Editing a nanobody against a PqqD family protein

A threonine on a strand of a PqqD family protein from Thermococcus lay at the centre of the site studied here, flanked by hydrophobic side chains. The binder was a 123-residue nanobody. All structures and binding outcomes were computational predictions rather than measurements, so experiments might show something different.

Target sequence: MEESLLFSPFYKPKIKPLHIISYSDYALCYDYSTGRIFTVNKMGELVLKYSNGSLTIKEIANYVKKDIDEEIDIEIITKDILEFIKHLSKLGLLQNDKEACE

Starting nanobody: QVQLQESGGGLVQAGGSLRLSCTTSGLNADKFLTSWFRQAPGEEREFVGAIDWSPGFTDYADSVKGRFTISRDNAKNTFYLQMNSLKTEDTAVYYCAAFTIGSSMYGNNKRYWGQGTQVTVSS

The predicted pose of the binder on its target:
């Protein structure tokens, strides 16, 4: 199974354009190109916000930790973000989940 | 098992008003987002607006802001779309939807849709 080459420690995820509507405890996400609709919790919304192609997953985790709860271990947040990014890749929601080697 | 059923669609003249209802069953009235979408023939399904279970948290598409209002009656397991100042471009099948919220970043998102109700706005 060849699944994880795009998730190196230097990978900088970039989500495709989504319509994101924020609510008190979650956000609604709508991808107009596929009609896909889903919800994310507040941490997931922040990860989407920071997944702009300029930040590694570790850097995103640092920003998310500052924004939500400084008592959560950064390694736990980083692992959760990686799992979320893998899920976004499977849904076709990343622009750069296959980096050209050449 | 979760079911949503729209009612209140029909034919209305431009400038008129119409109120849609979405009756839910099998949902815990707390802990879900409820929303309205619409789809005109040959077009993609479009977000209209949403209300969460917390008072004061509503949002609307720019095309309907100031004209449409979403409200909930939790005692009746029903939420509503009040449509005022209707325009011919509001003609569509309107869908209510409910989305459950998981505890993780992308949790177990269950998505429930009604069957749709036709709204036709004539000039």
């Amino acid at each position: 199974m060849e699944e994880s080459l795009l998730f190196s420690p230097f990978y900088k995820p970039k989500i495709k354009p989504l319509h994101i509507i924020s609510y008190s405890d979650y956000a609604l996400c709508y991808d107009y190109s596929t009609g896909r609709i889903f919800t994310v919790n507040k941490m997931g919304e922040l990860v989407l916000k920071y997944s702009n192609g300029s930040l590694t997953i570790k850097e995103i985790a640092n920003y998310v930790k500052k924004d939500i709860d400084e008592e959560i271990d950064i390694e736990i947040i980083t692992k959760d973000i990686l799992e979320f990014i893998k899920h976004l890749s499977k849904l076709g929601l990343l622009q750069n989940d296959k980096e050209a080697c050449e | 098992q979760v079911q949503l059923q729209e009612s209140g669609g029909g034919l209305v003249q431009a400038g008129g008003s119409l109120r849609l209802s979405c009756t839910t069953s099998g949902l815990n009235a707390d802990k879900f987002l409820t929303s309205w979408f619409r789809q005109a023939p040959g077009e993609e399904r479009e977000f209209v607006g949403a209300i969460d279970w917390s008072p004061g948290f509503t949002d609307y598409a720019d095309s309907v802001k100031g004209r449409f209002t979403i409200s909930r009656d939790n005692a009746k397991n029903t939420f509503y779309l009040q449509m005022n100042s209707l325009k011919t471009e509001d003609t569509a099948v309107y869908y209510c939807a409910a989305f459950t919220i998981g505890s993780s970043m992308y949790g177990n998102n269950k998505r429930y849709w009604g069957q749709g109700t036709q709204v036709t706005v004539s000039s």

Numbering runs sequentially along each chain and follows no antibody scheme. Residues belong to the nanobody unless assigned to the target.

The threonine, target Thr39, initially formed hydrogen bonds with Thr100 and Asn109 of CDR3, the third binding loop. Met105 and Tyr106 lay against the target's helices, including its Phe84. CDR1, CDR2 and several framework residues covered the strand face around target Ile21, Tyr26, Leu28 and Ile37. Each variant was built on the running best and compared with it.

The first variant, p.Phe99Val/p.Gly102Ala/p.Asn109Ile in CDR3, ranked higher than the starting design. Val99 kept phenylalanine's contact with target Ile37 and exchanged target Leu28 for Phe38. Where glycine had only grazed target Asn41, Ala102 packed against target Thr39 and Val40 and made a backbone hydrogen bond to the former. Ile109 gave up asparagine's bonds to target Thr39 to lie against target Phe38 and His87. Better nonpolar packing may have outweighed the lost bonds, although no edit could be credited alone. All three were carried forward.

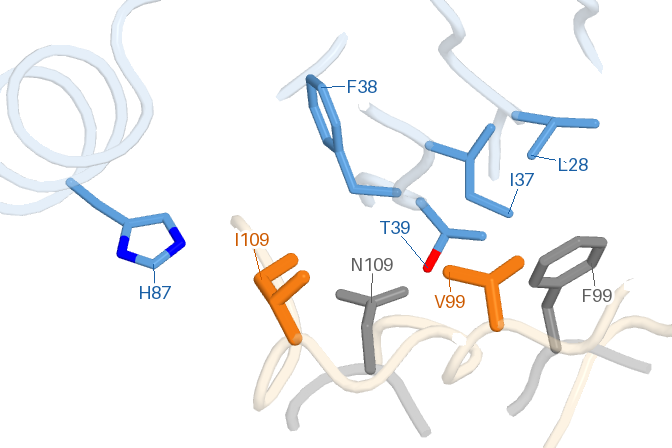
Edits p.Phe99Val/p.Asn109Ile near target Ile37, Phe38 and His87, with old side chains gray, new ones orange and target residues blue. The close-ups each come from a single predicted structure, whose polar contacts are dashed; the text counts only contacts that most of the models share.

The CDR3 edit p.Thr100Lys was predicted to be advantageous. Both residues bonded to target Thr39 through the backbone, and lysine added no contact, so the cause was probably indirect. Gly107 gained a main-chain hydrogen bond with target Thr39, while Arg111 no longer sat near the like charge of target Arg36. Lys100 joined the running best.

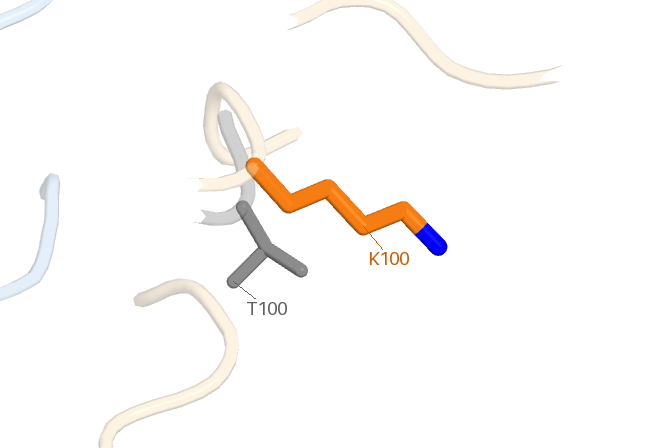
Edit p.Thr100Lys, with no target residue close enough to be drawn.

With p.Ser104Asn/p.Met105Thr/p.Gly107Phe, the nanobody was much less likely to bind, by the model. No reliable complex emerged. Ser104 and Met105 had bonded to target Asn41 through the backbone, and methionine had reached among target Met43, Ile81 and Phe84. Threonine was perhaps too short to do likewise, or phenylalanine too bulky where Gly107 had met the target strand.

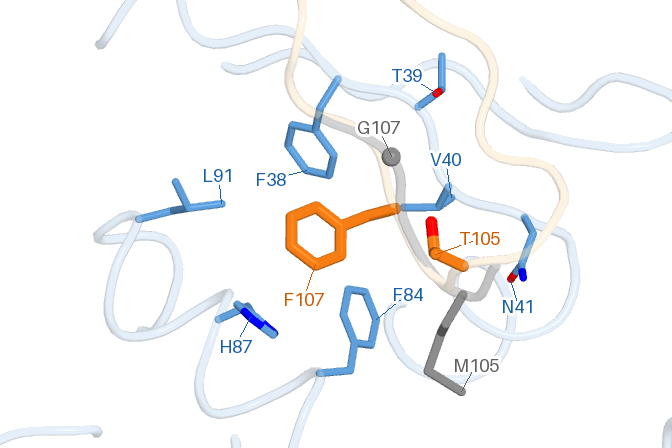
Edits p.Met105Thr/p.Gly107Phe near target Thr39, Asn41 and Phe84.

The combination p.Asp52Asn/p.Ile101Arg/p.Gly107Asn ranked far lower, and its placement on the target was uncertain. Asp52 in CDR2 had formed a hydrogen bond to target Tyr26, against which Ile101 had packed. Altering both partners of that tyrosine could have been costly, as could losing the flexibility of Gly107.

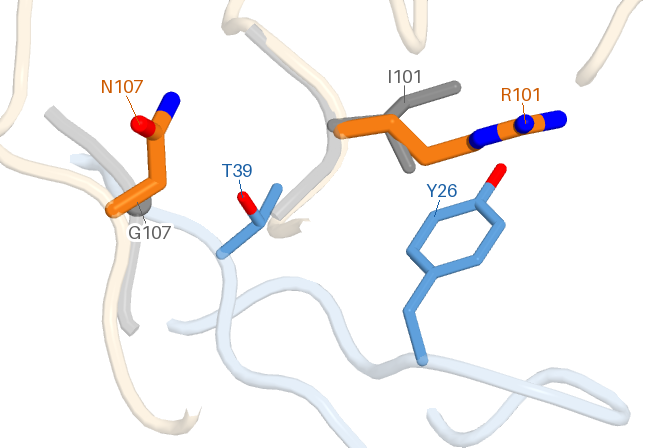
Edits p.Ile101Arg/p.Gly107Asn near target Tyr26 and Thr39.

The model predicted p.Asp59Trp/p.Ile101Tyr/p.Ala102Ser to be severely damaging and gave no dependable binding arrangement. Large rings replaced Asp59 of CDR2, which had bonded to target Tyr23, and Ile101 beside target Tyr26. Crowding was plausible, though serine also put a polar group where alanine had packed against target Thr39 and Val40.

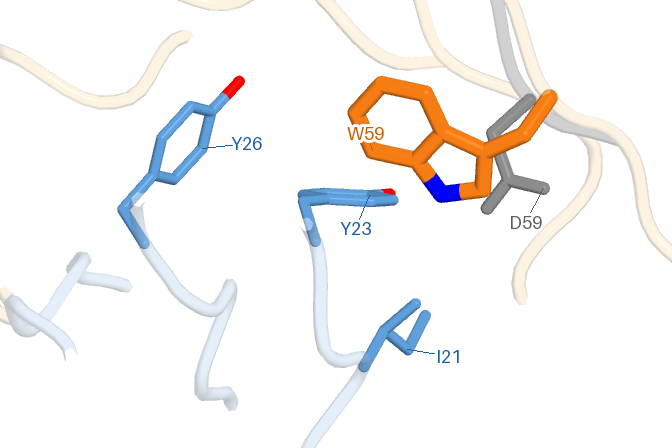
Edit p.Asp59Trp, laid onto the earlier design's pose, near target Ile21, Tyr23 and Tyr26.

On its own, p.Asp59Phe ranked lower than the running best. Phenylalanine still lay against target Tyr23 but could not accept its hydrogen bond, and Arg111 again approached target Arg36. An aromatic contact apparently did not compensate for these changes.

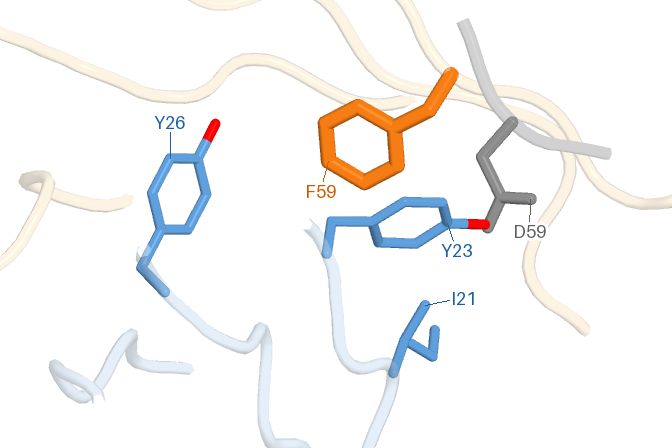
Edit p.Asp59Phe beside target Ile21, Tyr23 and Tyr26.

Next, p.Ala50Ile/p.Tyr106Arg/p.Gly107Leu made binding far less likely by the model, which could not place the nanobody with confidence. Ala50 in CDR2 had scarcely reached target Tyr23, whereas Tyr106 had rested on target Phe84 and His87. Every replacement of Gly107 had accompanied a large loss, suggesting little room beside the strand, but none had been made alone.

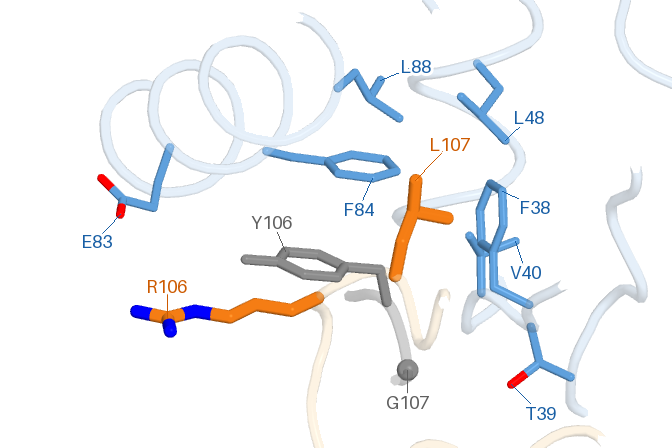
Edits p.Tyr106Arg/p.Gly107Leu, laid onto the earlier design's pose, near target Phe38, Thr39 and Phe84.

In CDR2, p.Phe57Arg was predicted to be damaging. Arginine retained contact with target Tyr23 and added a salt bridge to target Asp25, but Asp59 lost its hydrogen bond to that tyrosine. Exposed salt bridges compete with water, and this one may have been worth less than the ring and bond it displaced.

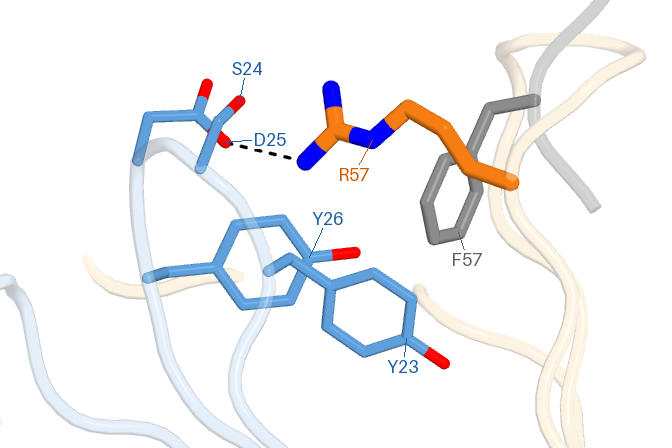
Edit p.Phe57Arg near target Tyr23, Ser24 and Asp25.

The CDR1 edit p.Leu33Ile ranked far lower. Leucine had packed against target Tyr26 and Leu28, yet its isomer yielded no trustworthy complex. Isoleucine branches closer to the backbone, so the problem was probably shape, either at the interface or within the nanobody.

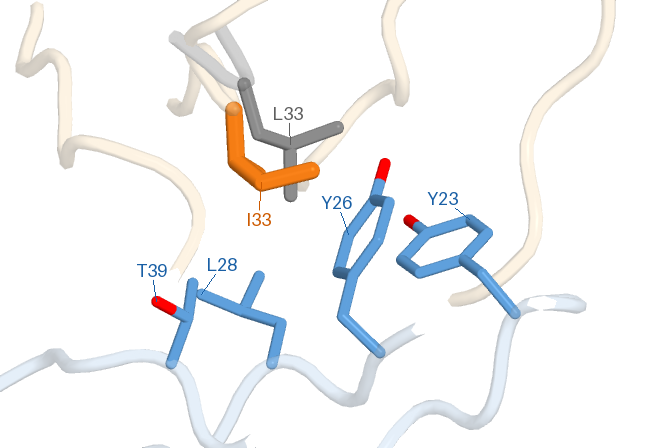
Edit p.Leu33Ile near target Tyr23, Tyr26 and Leu28.

The variant p.Leu33Ala/p.Tyr106Asn/p.Arg111Asp was more likely to bind, by the model. Ala33 reached target Tyr26 and Leu28 as leucine had. Asn106 kept contact with target His87 but let go of target Phe84. Arginine at position 111 had only brushed target Gly35 and Ile37, whereas aspartate formed a salt bridge with target Arg36, packed against the strand and bonded to the backbone of target Ile37. Charge complementarity was an appealing explanation, although it was not isolated. Elsewhere, Asp59 left target Tyr23 and Asp52 gained contact with it. These edits entered the running best.

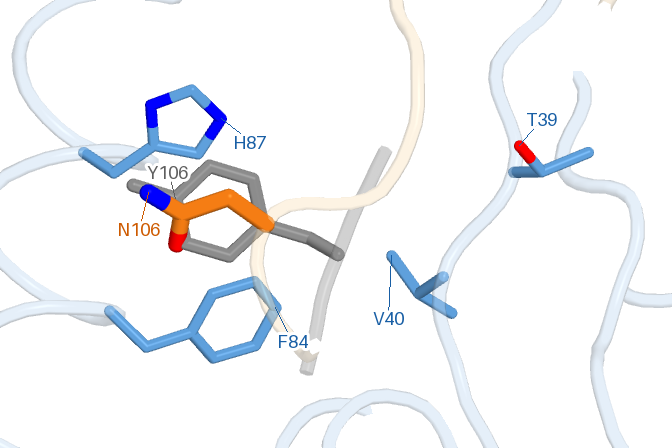
Edit p.Tyr106Asn near target Phe84 and His87.

A steep fall in rank followed p.Ile101Asn/p.Asn106Ser/p.Asp111Tyr, for which no convincing complex was found. The edits removed the charge paired with target Arg36, shortened the side chain touching target His87, and put an amide in place of the hydrophobic partner of target Tyr26. Any of these could have contributed.

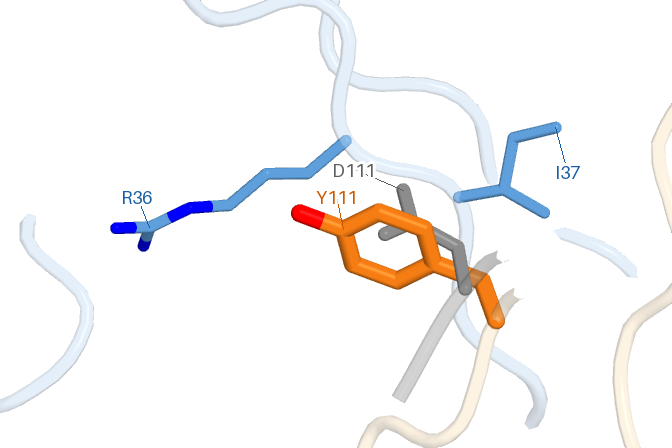
Edit p.Asp111Tyr beside target Arg36 and Ile37.

By the model, p.Asp52Trp was less likely to bind. Tryptophan extended the packing from target Tyr23 and Tyr26 to target Ala27 and Leu28, but lost aspartate's hydrogen bond to target Tyr26. Ser104 and Asn108 also lost bonds to target Asn41 and Thr39, respectively. The larger footprint seemed to come at the expense of polar fit.

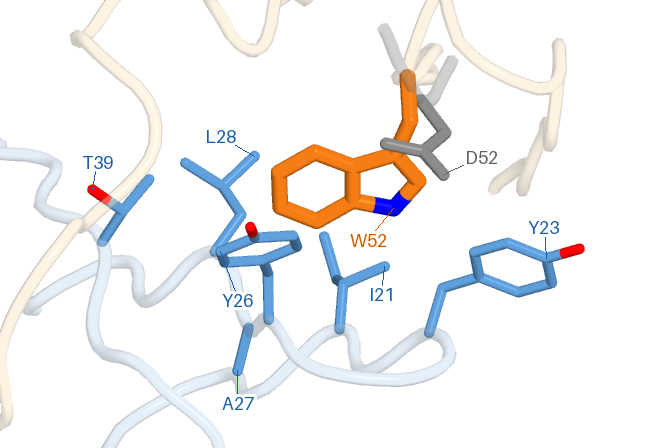
Edit p.Asp52Trp near target Tyr23, Tyr26, Ala27 and Leu28.

The CDR3 set p.Val99Tyr/p.Lys100Arg/p.Asn108Thr was predicted to be strongly damaging. Tyr99 touched target Leu28 instead of Phe38, and Ala33 lost contact with target Tyr26. Arg100 preserved lysine's backbone bond to target Thr39, while Thr108 kept the main-chain pairing with that residue but lost asparagine's additional bond. The bulky tyrosine may have shifted the loop, though this variant could not separate the effects.

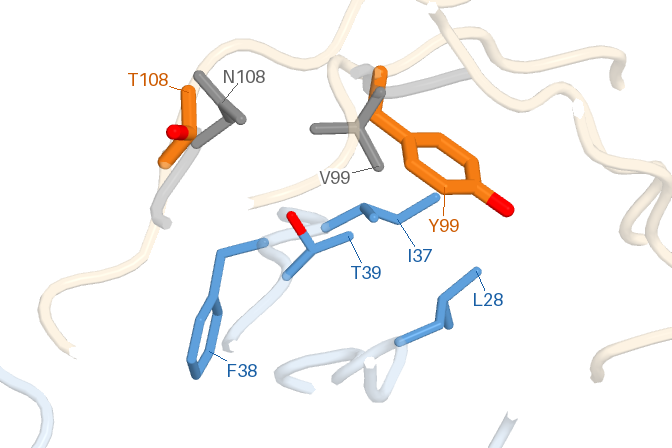
Edits p.Val99Tyr/p.Asn108Thr near target Leu28, Ile37, Phe38 and Thr39.

The variant p.Asp52Ser/p.Lys100Val/p.Ser103Thr ranked far below the running best. Ser52 hardly reached target Tyr26, losing aspartate's hydrogen bond and packing. Val100 kept the backbone bond to target Thr39, and Thr103, like serine, only grazed target Asn41. However, Ser104 and Asn108 lost their main-chain pairing with the target, suggesting a looser CDR3 as well.

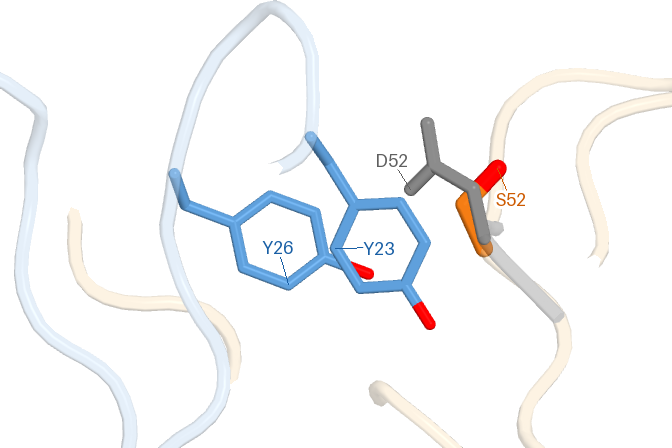
Edit p.Asp52Ser beside target Tyr23 and Tyr26.

With p.Ala33Gly/p.Phe57Ile/p.Asp111Glu, the predicted chance of binding dropped sharply. Gly33 lost most of alanine's contact with target Tyr26 and Leu28, while Ile57 still touched target Tyr23. Glu111 preserved the salt bridge to target Arg36 but not aspartate's packing or its bond to target Ile37. Keeping the charge was evidently insufficient in this combination.

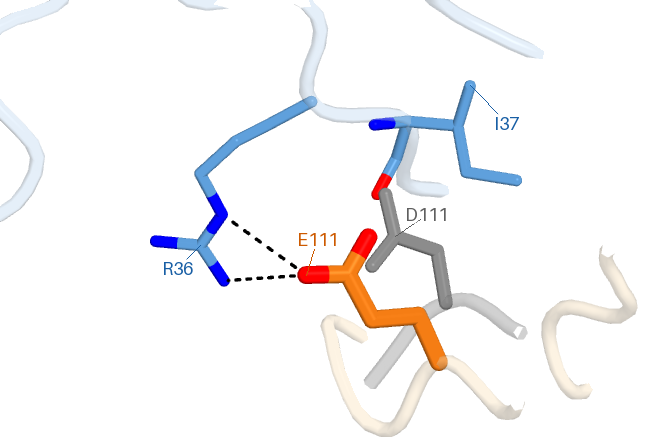
Edit p.Asp111Glu beside target Arg36 and Ile37.

The edits p.Lys100Arg/p.Met105Ile/p.Asn106Tyr together ranked lower. Arg100 again kept the backbone bond to target Thr39. Ile105 touched target Met43 and Phe84 but fell short of target Gly44 and Asp80, which methionine had reached. The restored Tyr106 added target Glu83 and Phe84 to its contact with target His87, perhaps too little to offset the shallower fit next door.

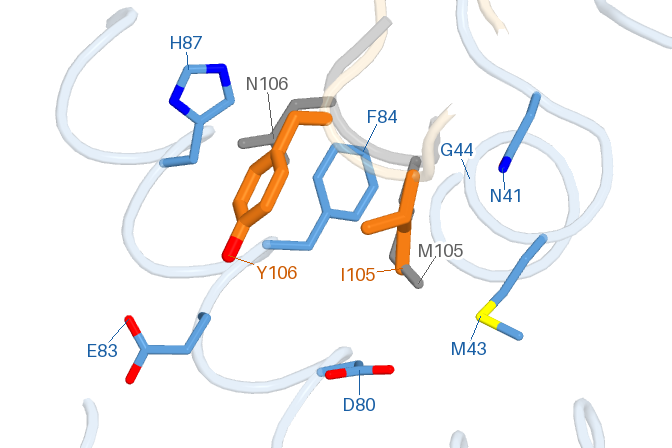
Edits p.Met105Ile/p.Asn106Tyr near target Met43, Gly44, Phe84 and His87.

Made alone, p.Val99Tyr was predicted to be highly damaging. As before, the ring traded target Phe38 for Leu28, Ala33 lost target Tyr26, and Asn108 lost a bond to target Thr39. This edit therefore sufficed for a large loss. Since the earlier move from phenylalanine to valine had accompanied a gain, the position appeared to favor a compact side chain.

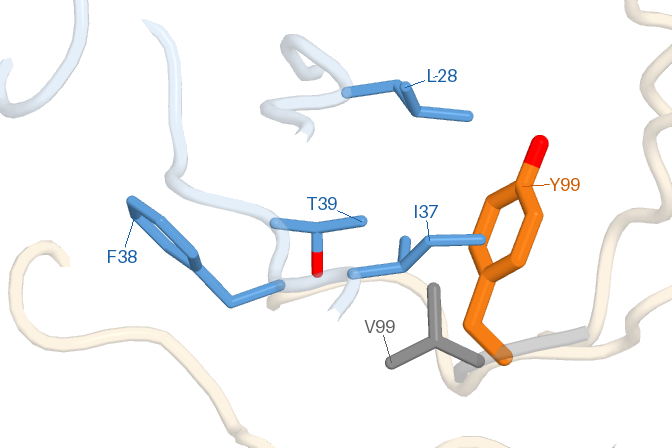
Edit p.Val99Tyr near target Leu28, Ile37, Phe38 and Thr39.

Shortening a CDR3 side chain with p.Asn108Ser lowered the rank. Serine maintained the main-chain pairing with target Thr39 but lacked asparagine's further bond, and Val99 lost contact with that threonine. Ala102 and Asn106 gained backbone bonds, yet asparagine apparently seated the loop better.

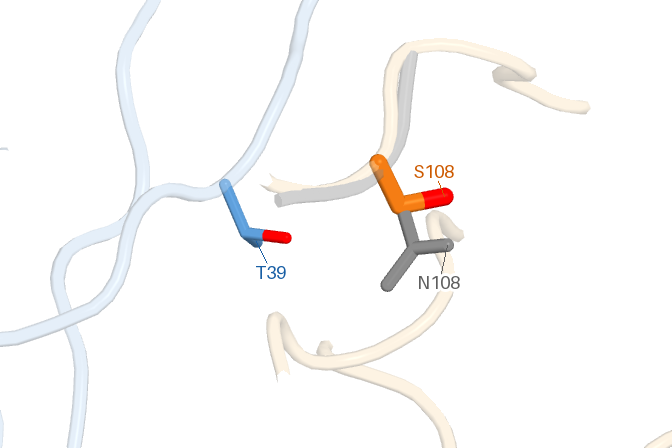
Edit p.Asn108Ser beside target Thr39.

The model judged p.Asp52Ile/p.Asp59Gln/p.Asn108Asp much less likely to bind. Ile52 packed against target Tyr23 and Tyr26 without aspartate's hydrogen bond. Gln59 kept contact with target Ile21, reached target Tyr23 and bonded to the backbone of target Ser22. Asp108 made no stable target contact, and Ser104 lost its pairing with target Asn41. The release of CDR3 from the strand probably contributed.

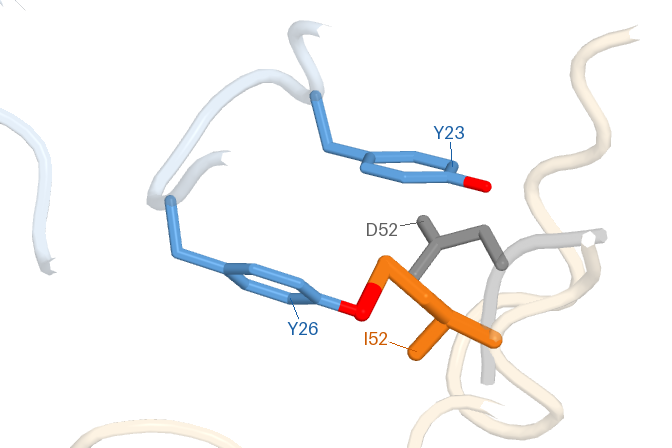
Edit p.Asp52Ile beside target Tyr23 and Tyr26.

The best design overall carried p.Leu33Ala/p.Phe99Val/p.Thr100Lys/p.Gly102Ala/p.Tyr106Asn/p.Asn109Ile/p.Arg111Asp. It ranked far higher than the starting nanobody, and its interface was predicted with moderate confidence.

Final nanobody: QVQLQESGGGLVQAGGSLRLSCTTSGLNADKFATSWFRQAPGEEREFVGAIDWSPGFTDYADSVKGRFTISRDNAKNTFYLQMNSLKTEDTAVYYCAAVKIASSMNGNIKDYWGQGTQVTVSS

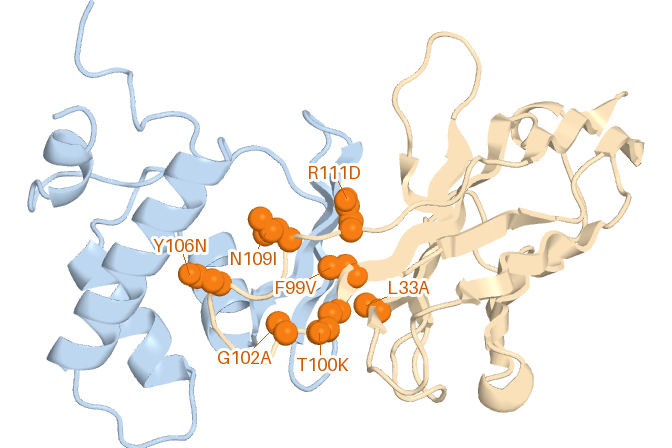
The final complex, with the target pale blue, the nanobody pale orange and side chains that differ from the start as orange spheres.

For this target, the predictions favored a CDR3 lying closely along the strand from target Arg36 to Asn41, held by backbone hydrogen bonds from Lys100, Ser104 and Asn108. Compact nonpolar side chains, Val99, Ala102 and Ile109, covered target Ile37 to Val40, and the long, flexible Met105 reached into the helices. Asp111 complemented target Arg36. On the neighbouring face, target Tyr23, Tyr26 and Leu28 were best met by the small Ala33, the hydrogen-bonding Asp52, aromatic Phe57 and hydrophobic Ile101, while framework Phe37 and Trp113 covered target Ile37.

Single edits argued against isoleucine at 33, tryptophan at 52, arginine at 57, phenylalanine at 59, tyrosine at 99 and serine at 108. Replacing Ile101, Met105 or Gly107 was also disfavored, though only in combinations. In general, the model preferred close fit and preserved hydrogen bonds to added bulk.